# A nanobody against a bacterial pyridoxamine 5'-phosphate oxidase N-terminal domain-containing protein

Target sequence: MKENVDVALADGYSCLLGSVSSSGEPQISPKGSVMVYDNETLAYWERAKRSALQNVGENPNVVIYYNHQANRLRWRFHGKATVYEDGPVRQEVMDRCVQAELDRDPELLGVAVLVKVDKITELSGNVLQLRE

Starting nanobody, numbered sequentially along the chain: QVQLQESGGGLVQAGGSLRLSCAASGNTSGLDFYGWYRQAPGKEREFVAGINVGRTNYADSVKGRFTISRDNAKNTVYLQMNSLKPEDTAVYYCAARRGSSEEKYWGQGTQVTVSS

Co-folded model of the target and the binder:
Amino acid sequence: MKENVDVALADGYSCLLGSVSSSGEPQISPKGSVMVYDNETLAYWERAKRSALQNVGENPNVVIYYNHQANRLRWRFHGKATVYEDGPVRQEVMDRCVQAELDRDPELLGVAVLVKVDKITELSGNVLQLRE
Amino acid sequence: QVQLQESGGGLVQAGGSLRLSCAASGNTSGLDFYGWYRQAPGKEREFVAGINVGRTNYADSVKGRFTISRDNAKNTVYLQMNSLKPEDTAVYYCAARRGSSEEKYWGQGTQVTVSS
């Protein structure tokens, strides 16, 4: 990740997730705690377990839209989602998730979703980063 | 198989305290969530407190009065119940879960009775 992306998402941030069903139907879902997981990966806690989770299970292609109006930073993170329903990766995402999101999931039934980022673009379409 | 055994229930005066224990045995590998639930007569079973490693959550009705904790070495989870009220009277059940599975292992329950 670029260094400014790492700072912007270090402690999680509310973003929009774009996902697509196996039949091609798009969905936009708010995700309250998108974070940088590693140099090539974003993560979020999926507590709602609705159409967005079903979509990523059927089609891993997603986009995460980051919009910080005060800084005028508007990025799209294109990548592939992987769902972790148990194990140490899920635990790590839970441990790093903001408490406000976990308060909305009192039985801690959520899953971790990791997005391996293939491309980062600005809202204009300018490519900031491309995985080869 | 997982077995959960609750202990520590009993009769206590309002304002008093009790500490419940839940010992887990059997194939406990992968169990990461432990929770306490309660069921009063004529009511549905309700969530009281949960712990997943170092993360804890509480029902609003018990926040500030109850504390859940875990001793990993003993495979035991505790519920410290302070400032007990008659409305806390219920059978308390321990539950355990692997990951995000909605299927839980359940204990047989322990009665807590709070007299006014």

All structures and effects on binding were computed rather than measured.

## 1. Binder positions 97 and 99

Changing arginine 97 to valine and glycine 99 to serine was predicted to be highly detrimental to binding, so the starting design remained the reference. In CDR3, Arg97 had hydrogen-bonded to the backbone of target Glu107 and Leu108 and rested against Leu109, while Gly99 had grazed target Glu85, Asp86 and Arg90. Valine could not supply those bonds, but the mutant had no reliable pose to confirm this explanation.

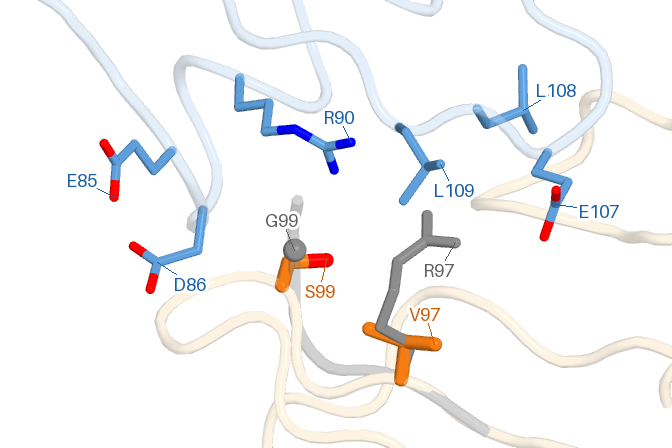
Arginine 97 to valine and glycine 99 to serine, overlaid on the reference pose, with old side chains gray, new ones orange and target residues, including Arg90 and Glu107, blue. Dashes in these pictures mark polar contacts in a single prediction; a bond that most other predictions lack is treated as absent in the text.

## 2. Binder positions 33 and 52

After substitution of phenylalanine 33 to tyrosine and asparagine 52 to serine, the binder was predicted to hold the target more tightly, and it became the reference. Tyr33 in CDR1 preserved the aromatic packing against target Glu107 and Leu108. Ser52 in CDR2 lost contact with target Leu108, but still touched Met94, kept a hydrogen bond to Gln91 and added another through its own backbone. The shorter side chain may have let the loop settle closer, although neither substitution was tested alone.

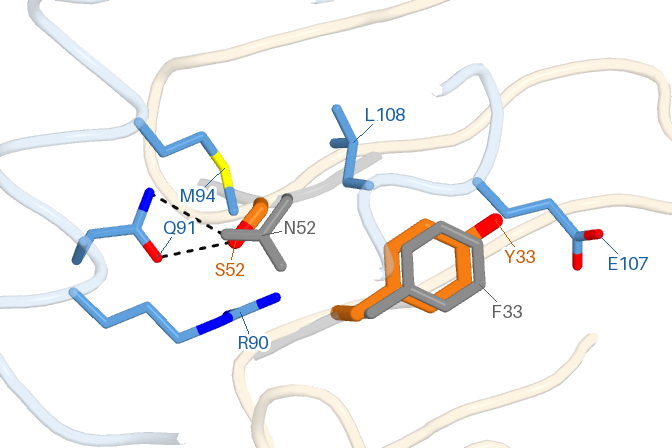
Asparagine 52 to serine and phenylalanine 33 to tyrosine, with target Gln91, Met94, Glu107 and Leu108.

## 3. Binder positions 52 and 55

The mutant combining serine 52 to isoleucine with arginine 55 to tyrosine was predicted to bind far less tightly than the reference. Arg55 in CDR2 had hydrogen-bonded to target Gln99 and the backbone of Met94, Asp95 and Cys97, while lying against Met94 and Leu102. Tyrosine probably could not reproduce this network, and isoleucine removed the hydroxyl beside target Gln91. The new contacts remained uncertain.

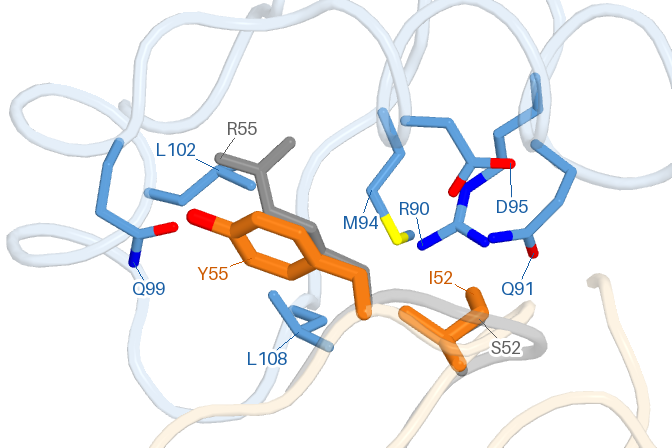
Arginine 55 to tyrosine and serine 52 to isoleucine on the reference pose, with target Gln91, Met94 and Gln99.

## 4. Binder position 52

Versus the reference, serine 52 to leucine bound far worse in the prediction. Serine had formed hydrogen bonds with target Gln91 beside Met94, whereas the mutant could not be placed dependably. The site appeared to need a compact polar group more than added hydrophobic bulk, despite the neighboring methionine.

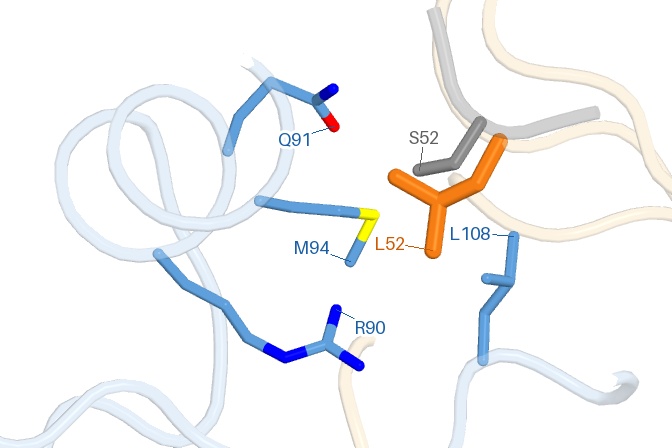
Serine 52 to leucine, with target Gln91, Met94 and Leu108.

## 5. Binder position 99

When glycine 99 to aspartate was evaluated, predicted binding was much weaker than for the reference. No credible complex emerged. Glycine had only brushed target Glu85, Asp86 and Arg90, so its value may have been its small size or backbone freedom. Repulsion from the two acidic residues could have added to the penalty.

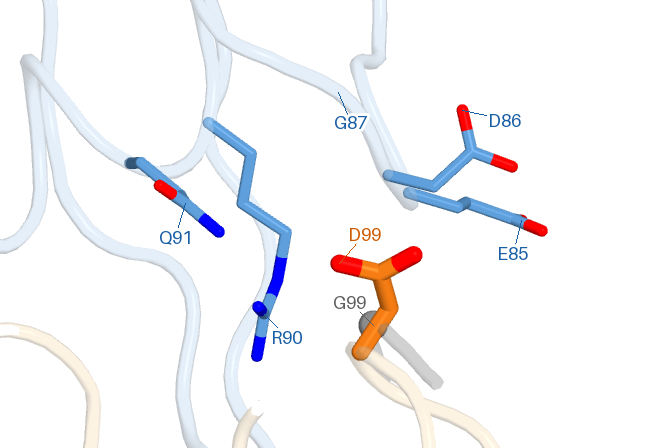
Glycine 99 to aspartate, with target Glu85, Asp86 and Arg90.

## 6. Binder positions 32, 33 and 52

With aspartate 32 to tyrosine, tyrosine 33 to leucine and serine 52 to tyrosine, the modelled binder appeared to bind far less tightly. The substitutions removed the charge that had paired with target Arg90, the ring against Glu107 and Leu108, and the small side chain beside Gln91. Any of these could have mattered, and the mutant's orientation was unresolved.

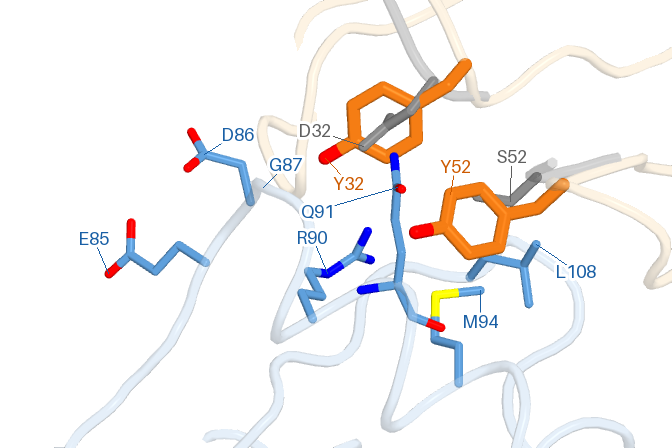
Serine 52 to tyrosine and aspartate 32 to tyrosine, with target Arg90, Gln91 and Met94.

## 7. Binder position 97

For binding to the target, arginine 97 to phenylalanine was computed to be strongly detrimental. Although it removed a positive charge near target Arg90, it also eliminated the donors that had bonded to the backbone of Glu107 and Leu108. Those bonds presumably outweighed the repulsion. There was no trustworthy pose from which to judge the ring's packing.

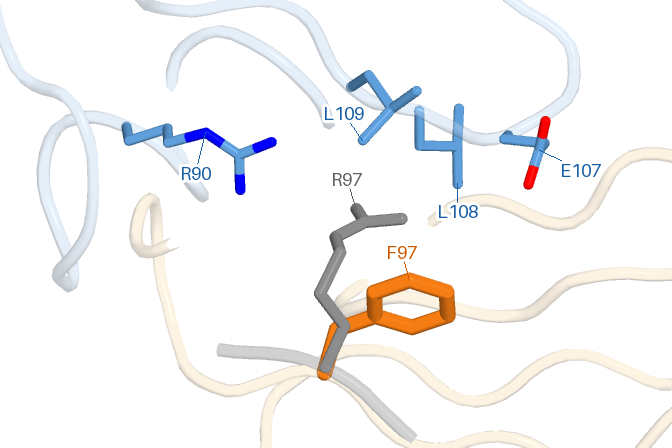
Arginine 97 to phenylalanine on the reference pose, with target Arg90, Glu107, Leu108 and Leu109.

## 8. Binder positions 52, 97 and 104

After serine 52 to leucine, arginine 97 to tryptophan and lysine 104 to tyrosine, the binder was expected to hold on much more loosely than the reference. Lys104 in CDR3 had formed a salt bridge with target Glu107, which neutral tyrosine could not replace. No new contacts could be assigned, and because Leu52 had been damaging alone, the cost of the other substitutions was unclear.

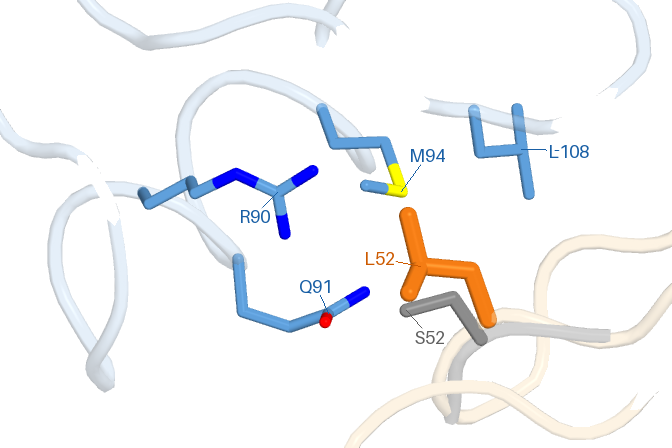
Serine 52 to leucine on the reference pose, with target Gln91 and Met94.

## 9. Binder positions 52 and 100

The mutant carrying serine 52 to glycine and serine 100 to proline had far lower predicted affinity than the reference. Ser100 in CDR3 had paired backbone to backbone with target Glu85. Proline, with its constrained ring and missing amide hydrogen, may have disturbed that pairing, while glycine offered no side chain to target Gln91. Neither effect was isolated, and the bound geometry was uncertain.

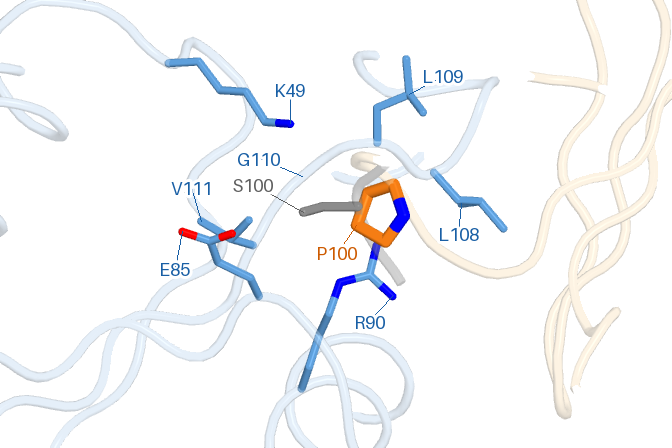
Serine 100 to proline, with target Glu85, Arg90 and Leu109.

## 10. Binder positions 55 and 100

Compared with the reference, arginine 55 to asparagine with serine 100 to lysine was predicted to bind much worse. Asparagine, though polar, was probably too short to span the target backbone from Met94 to Cys97 as arginine had. Lysine replaced a small hydrogen-bonding residue beside target Glu85, and no convincing pose supported a compensating salt bridge.

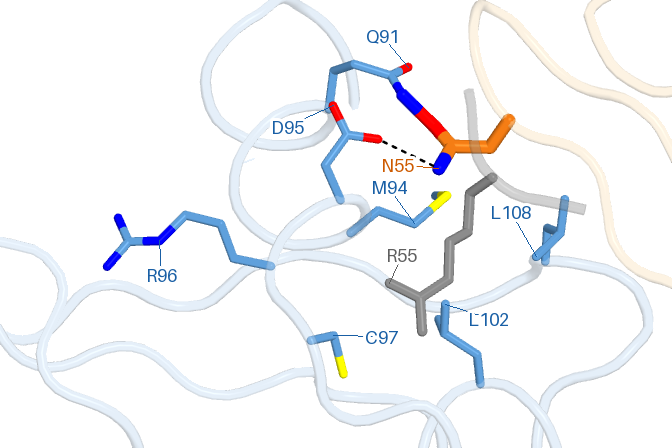
Arginine 55 to asparagine, with target Met94, Asp95 and Cys97.

## 11. Binder position 97

Evaluated alone, arginine 97 to valine gave much weaker computed binding than the reference. Like phenylalanine, valine left the complex poorly defined. Similar results from a small branched group and a large ring suggested a shared cause, the loss of hydrogen bonds to the backbone of target Glu107 and Leu108.

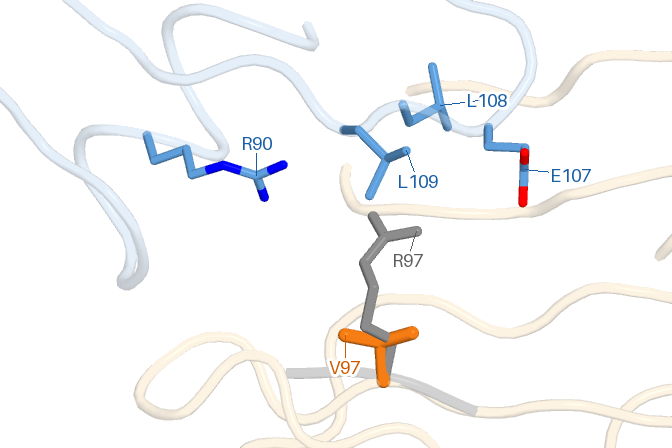
Arginine 97 to valine on the reference pose, with target Glu107, Leu108 and Leu109.

## 12. Binder positions 55, 99 and 100

With arginine 55 to serine, glycine 99 to glutamine and serine 100 to glutamine, the binder appeared far less tightly bound in the prediction. Serine lacked the reach that had linked Arg55 to target Met94, Gln99 and Leu102, and the glutamines added bulk near target Glu85. Both CDR2 and CDR3 may have suffered, though neither could be positioned reliably.

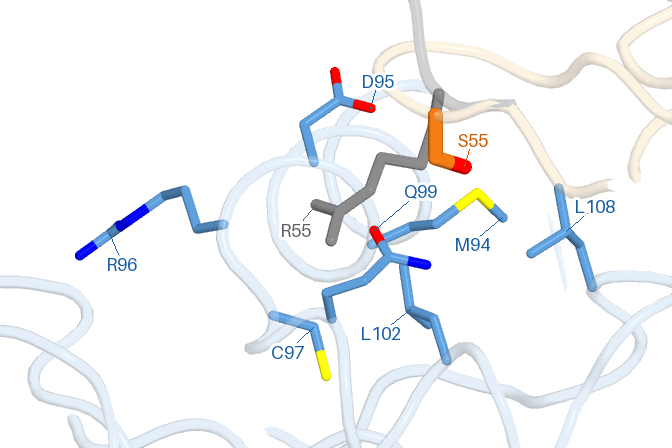
Arginine 55 to serine on the reference pose, with target Met94, Gln99 and Leu102.

## 13. Binder position 54

Glycine 54 to serine was predicted to be beneficial for binding, and the mutant became the reference. Neither residue at this CDR2 position made a persistent contact with the target. Elsewhere, binder Lys63 gained a salt bridge to target Asp103, while binder Asp32 lost its bridge to target Arg90. The loop or the binder's seating may have shifted, but the contacts did not clearly explain the gain.

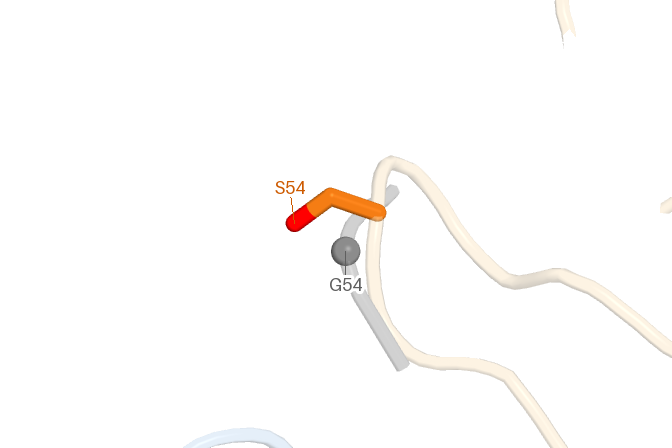
Glycine 54 to serine, with no target residue near enough to be drawn.

## 14. Binder positions 97, 99 and 100

After arginine 97 to lysine, glycine 99 to leucine and serine 100 to glutamine, the predicted hold on the target was much looser than that of the reference. Lysine kept the charge but lacked the broad guanidinium group suited to bridging the backbone of target Glu107 and Leu108. Crowding near target Glu85 by the other substitutions was also plausible, and no dependable structure distinguished the explanations.

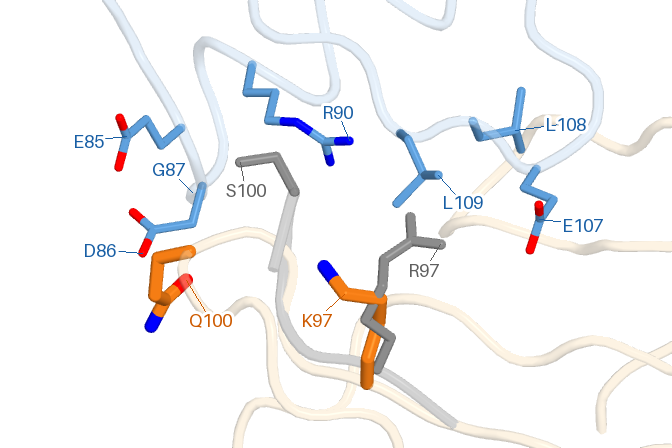
Serine 100 to glutamine and arginine 97 to lysine on the reference pose, with target Glu85, Glu107 and Leu108.

## 15. Binder positions 55 and 104

The mutant pairing arginine 55 to lysine with lysine 104 to arginine was computed to bind far less tightly than the reference. Arg104 maintained the salt bridge to target Glu107. Lys55 lay against target Met94, Asp95 and Leu102, but of arginine's hydrogen bonds it kept only that to the Asp95 backbone. Binder Ser52 also lost its backbone bond to target Gln91, and binder Lys63 its bridge to target Asp103. The thinner network suggested that charge alone was insufficient at position 55, though Arg104 may have contributed.

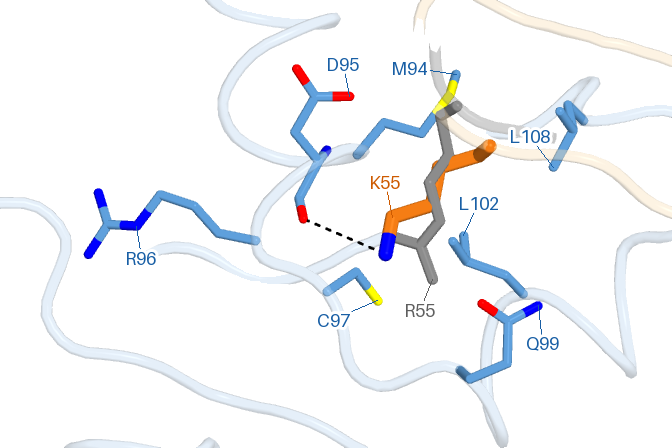
Arginine 55 to lysine, with target Met94, Asp95, Cys97 and Gln99.

## 16. Binder positions 52 and 99

Against the reference, serine 52 to aspartate with glycine 99 to arginine was predicted to bind far worse. Asp52 gained a salt bridge to target Arg90 and contact with Leu108, but bonded to Gln91 only through its backbone. Arg99 leaned on target Asp86, and binder Ser100 lost its backbone pairing with target Glu85. The new contacts apparently did not make up for the lost hydrogen bonds.

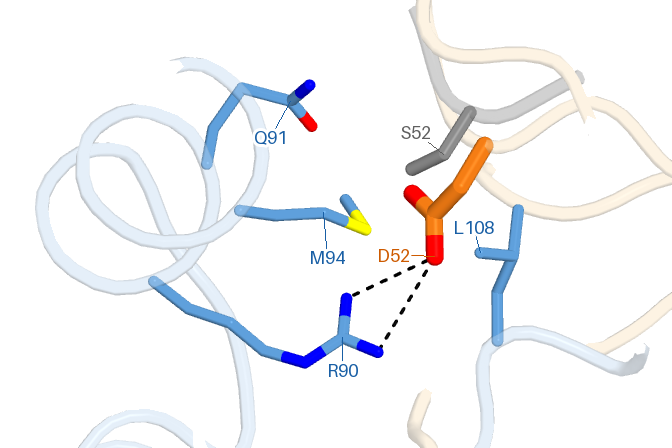
Serine 52 to aspartate, with target Arg90, Gln91, Met94 and Leu108.

## 17. Binder positions 28, 53 and 98

Evaluated together, threonine 28 to isoleucine, valine 53 to glycine and arginine 98 to glutamine gave stronger predicted binding, and all were carried into the new reference. Position 28 in CDR1 made no lasting contact before or after. Val53 had packed against target Gln91, whereas Gly53 only skimmed Gln91 and Asp95. Gln98 in CDR3 hydrogen-bonded to target Asp86, where arginine had lacked a steady partner.

Binder Ser54 now bonded to target Asp95 through both backbone and side chain. Binder Asp32 regained its bridge to target Arg90, while that between binder Lys63 and target Asp103 disappeared. Glycine may have let CDR2 approach the target helix, but no single substitution could be credited.

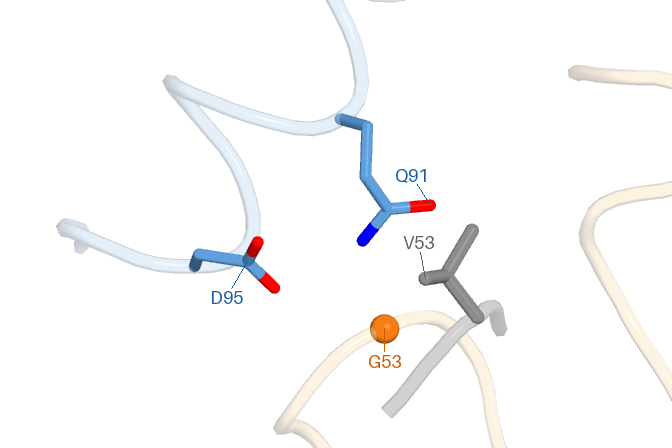
Valine 53 to glycine, with target Gln91 and Asp95.

## 18. Binder positions 97 and 101

With arginine 97 to phenylalanine and serine 101 to arginine, modelled binding appeared much less tight, and the reference was retained. Ser101 had made only glancing contact with target Leu109, and the mutant's contacts could not be established. Losing the bonds from Arg97 to the target backbone was a likely cause, since Phe97 had already been damaging alone.

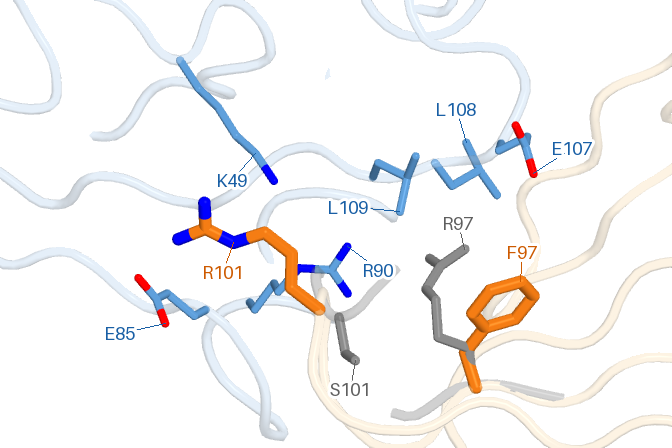
Arginine 97 to phenylalanine and serine 101 to arginine on the reference pose, with target Glu85, Glu107 and Leu109.

## The resulting design and the target's preferences

Mutant 17 was the best design overall, with far better predicted binding than the start and an interface modelled with moderate confidence. It carried threonine 28 to isoleucine, phenylalanine 33 to tyrosine, asparagine 52 to serine, valine 53 to glycine, glycine 54 to serine and arginine 98 to glutamine.

Final sequence: QVQLQESGGGLVQAGGSLRLSCAASGNISGLDYYGWYRQAPGKEREFVAGISGSRTNYADSVKGRFTISRDNAKNTVYLQMNSLKPEDTAVYYCAARQGSSEEKYWGQGTQVTVSS

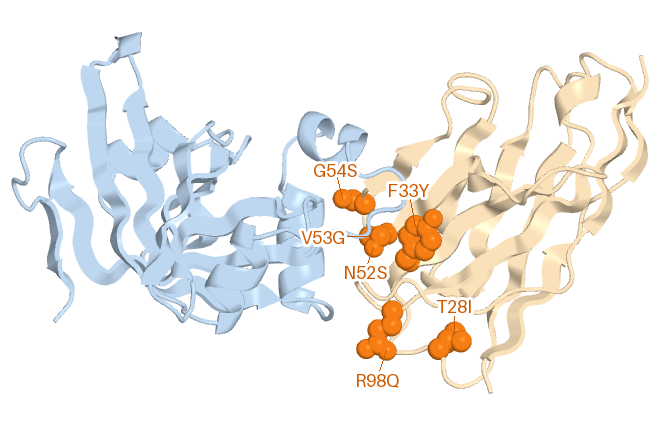
The whole final complex, with the target pale blue, the binder pale orange and side chains that differ from the start as orange spheres.

The predictions favored a binder that hydrogen-bonded to the target's backbone. Arginine at binder position 97 had the clearest support, engaging target Glu107 and Leu108. Arginine at position 55 played a similar part at target Met94, Asp95 and Cys97, although it was replaced only in combinations. Small, neutral polar residues suited other sites, with Ser52 at target Gln91, Ser54 at target Asp95 and Ser100 at target Glu85. Binder Gln98 added a bond to target Asp86.

Around these bonds, the favored design set the aromatic rings of Tyr33, Tyr37 and Phe47 against the target loop from Pro106 to Leu108, and paired Asp32 and Lys104 with target Arg90 and Glu107, respectively. Binder Asn57 supplied further bonds to the target backbone but, like Tyr37 and Phe47, was never varied.

The predictions argued against hydrophobic replacements for binder Arg97, bulk at position 52 and, mostly from combined substitutions, any side chain at position 99. Even mutants that included a lysine in place of Arg55 or Arg97 fared poorly, so the favored course was to preserve both arginines, keep positions 52 and 99 small, and seek gains at their less engaged neighbors.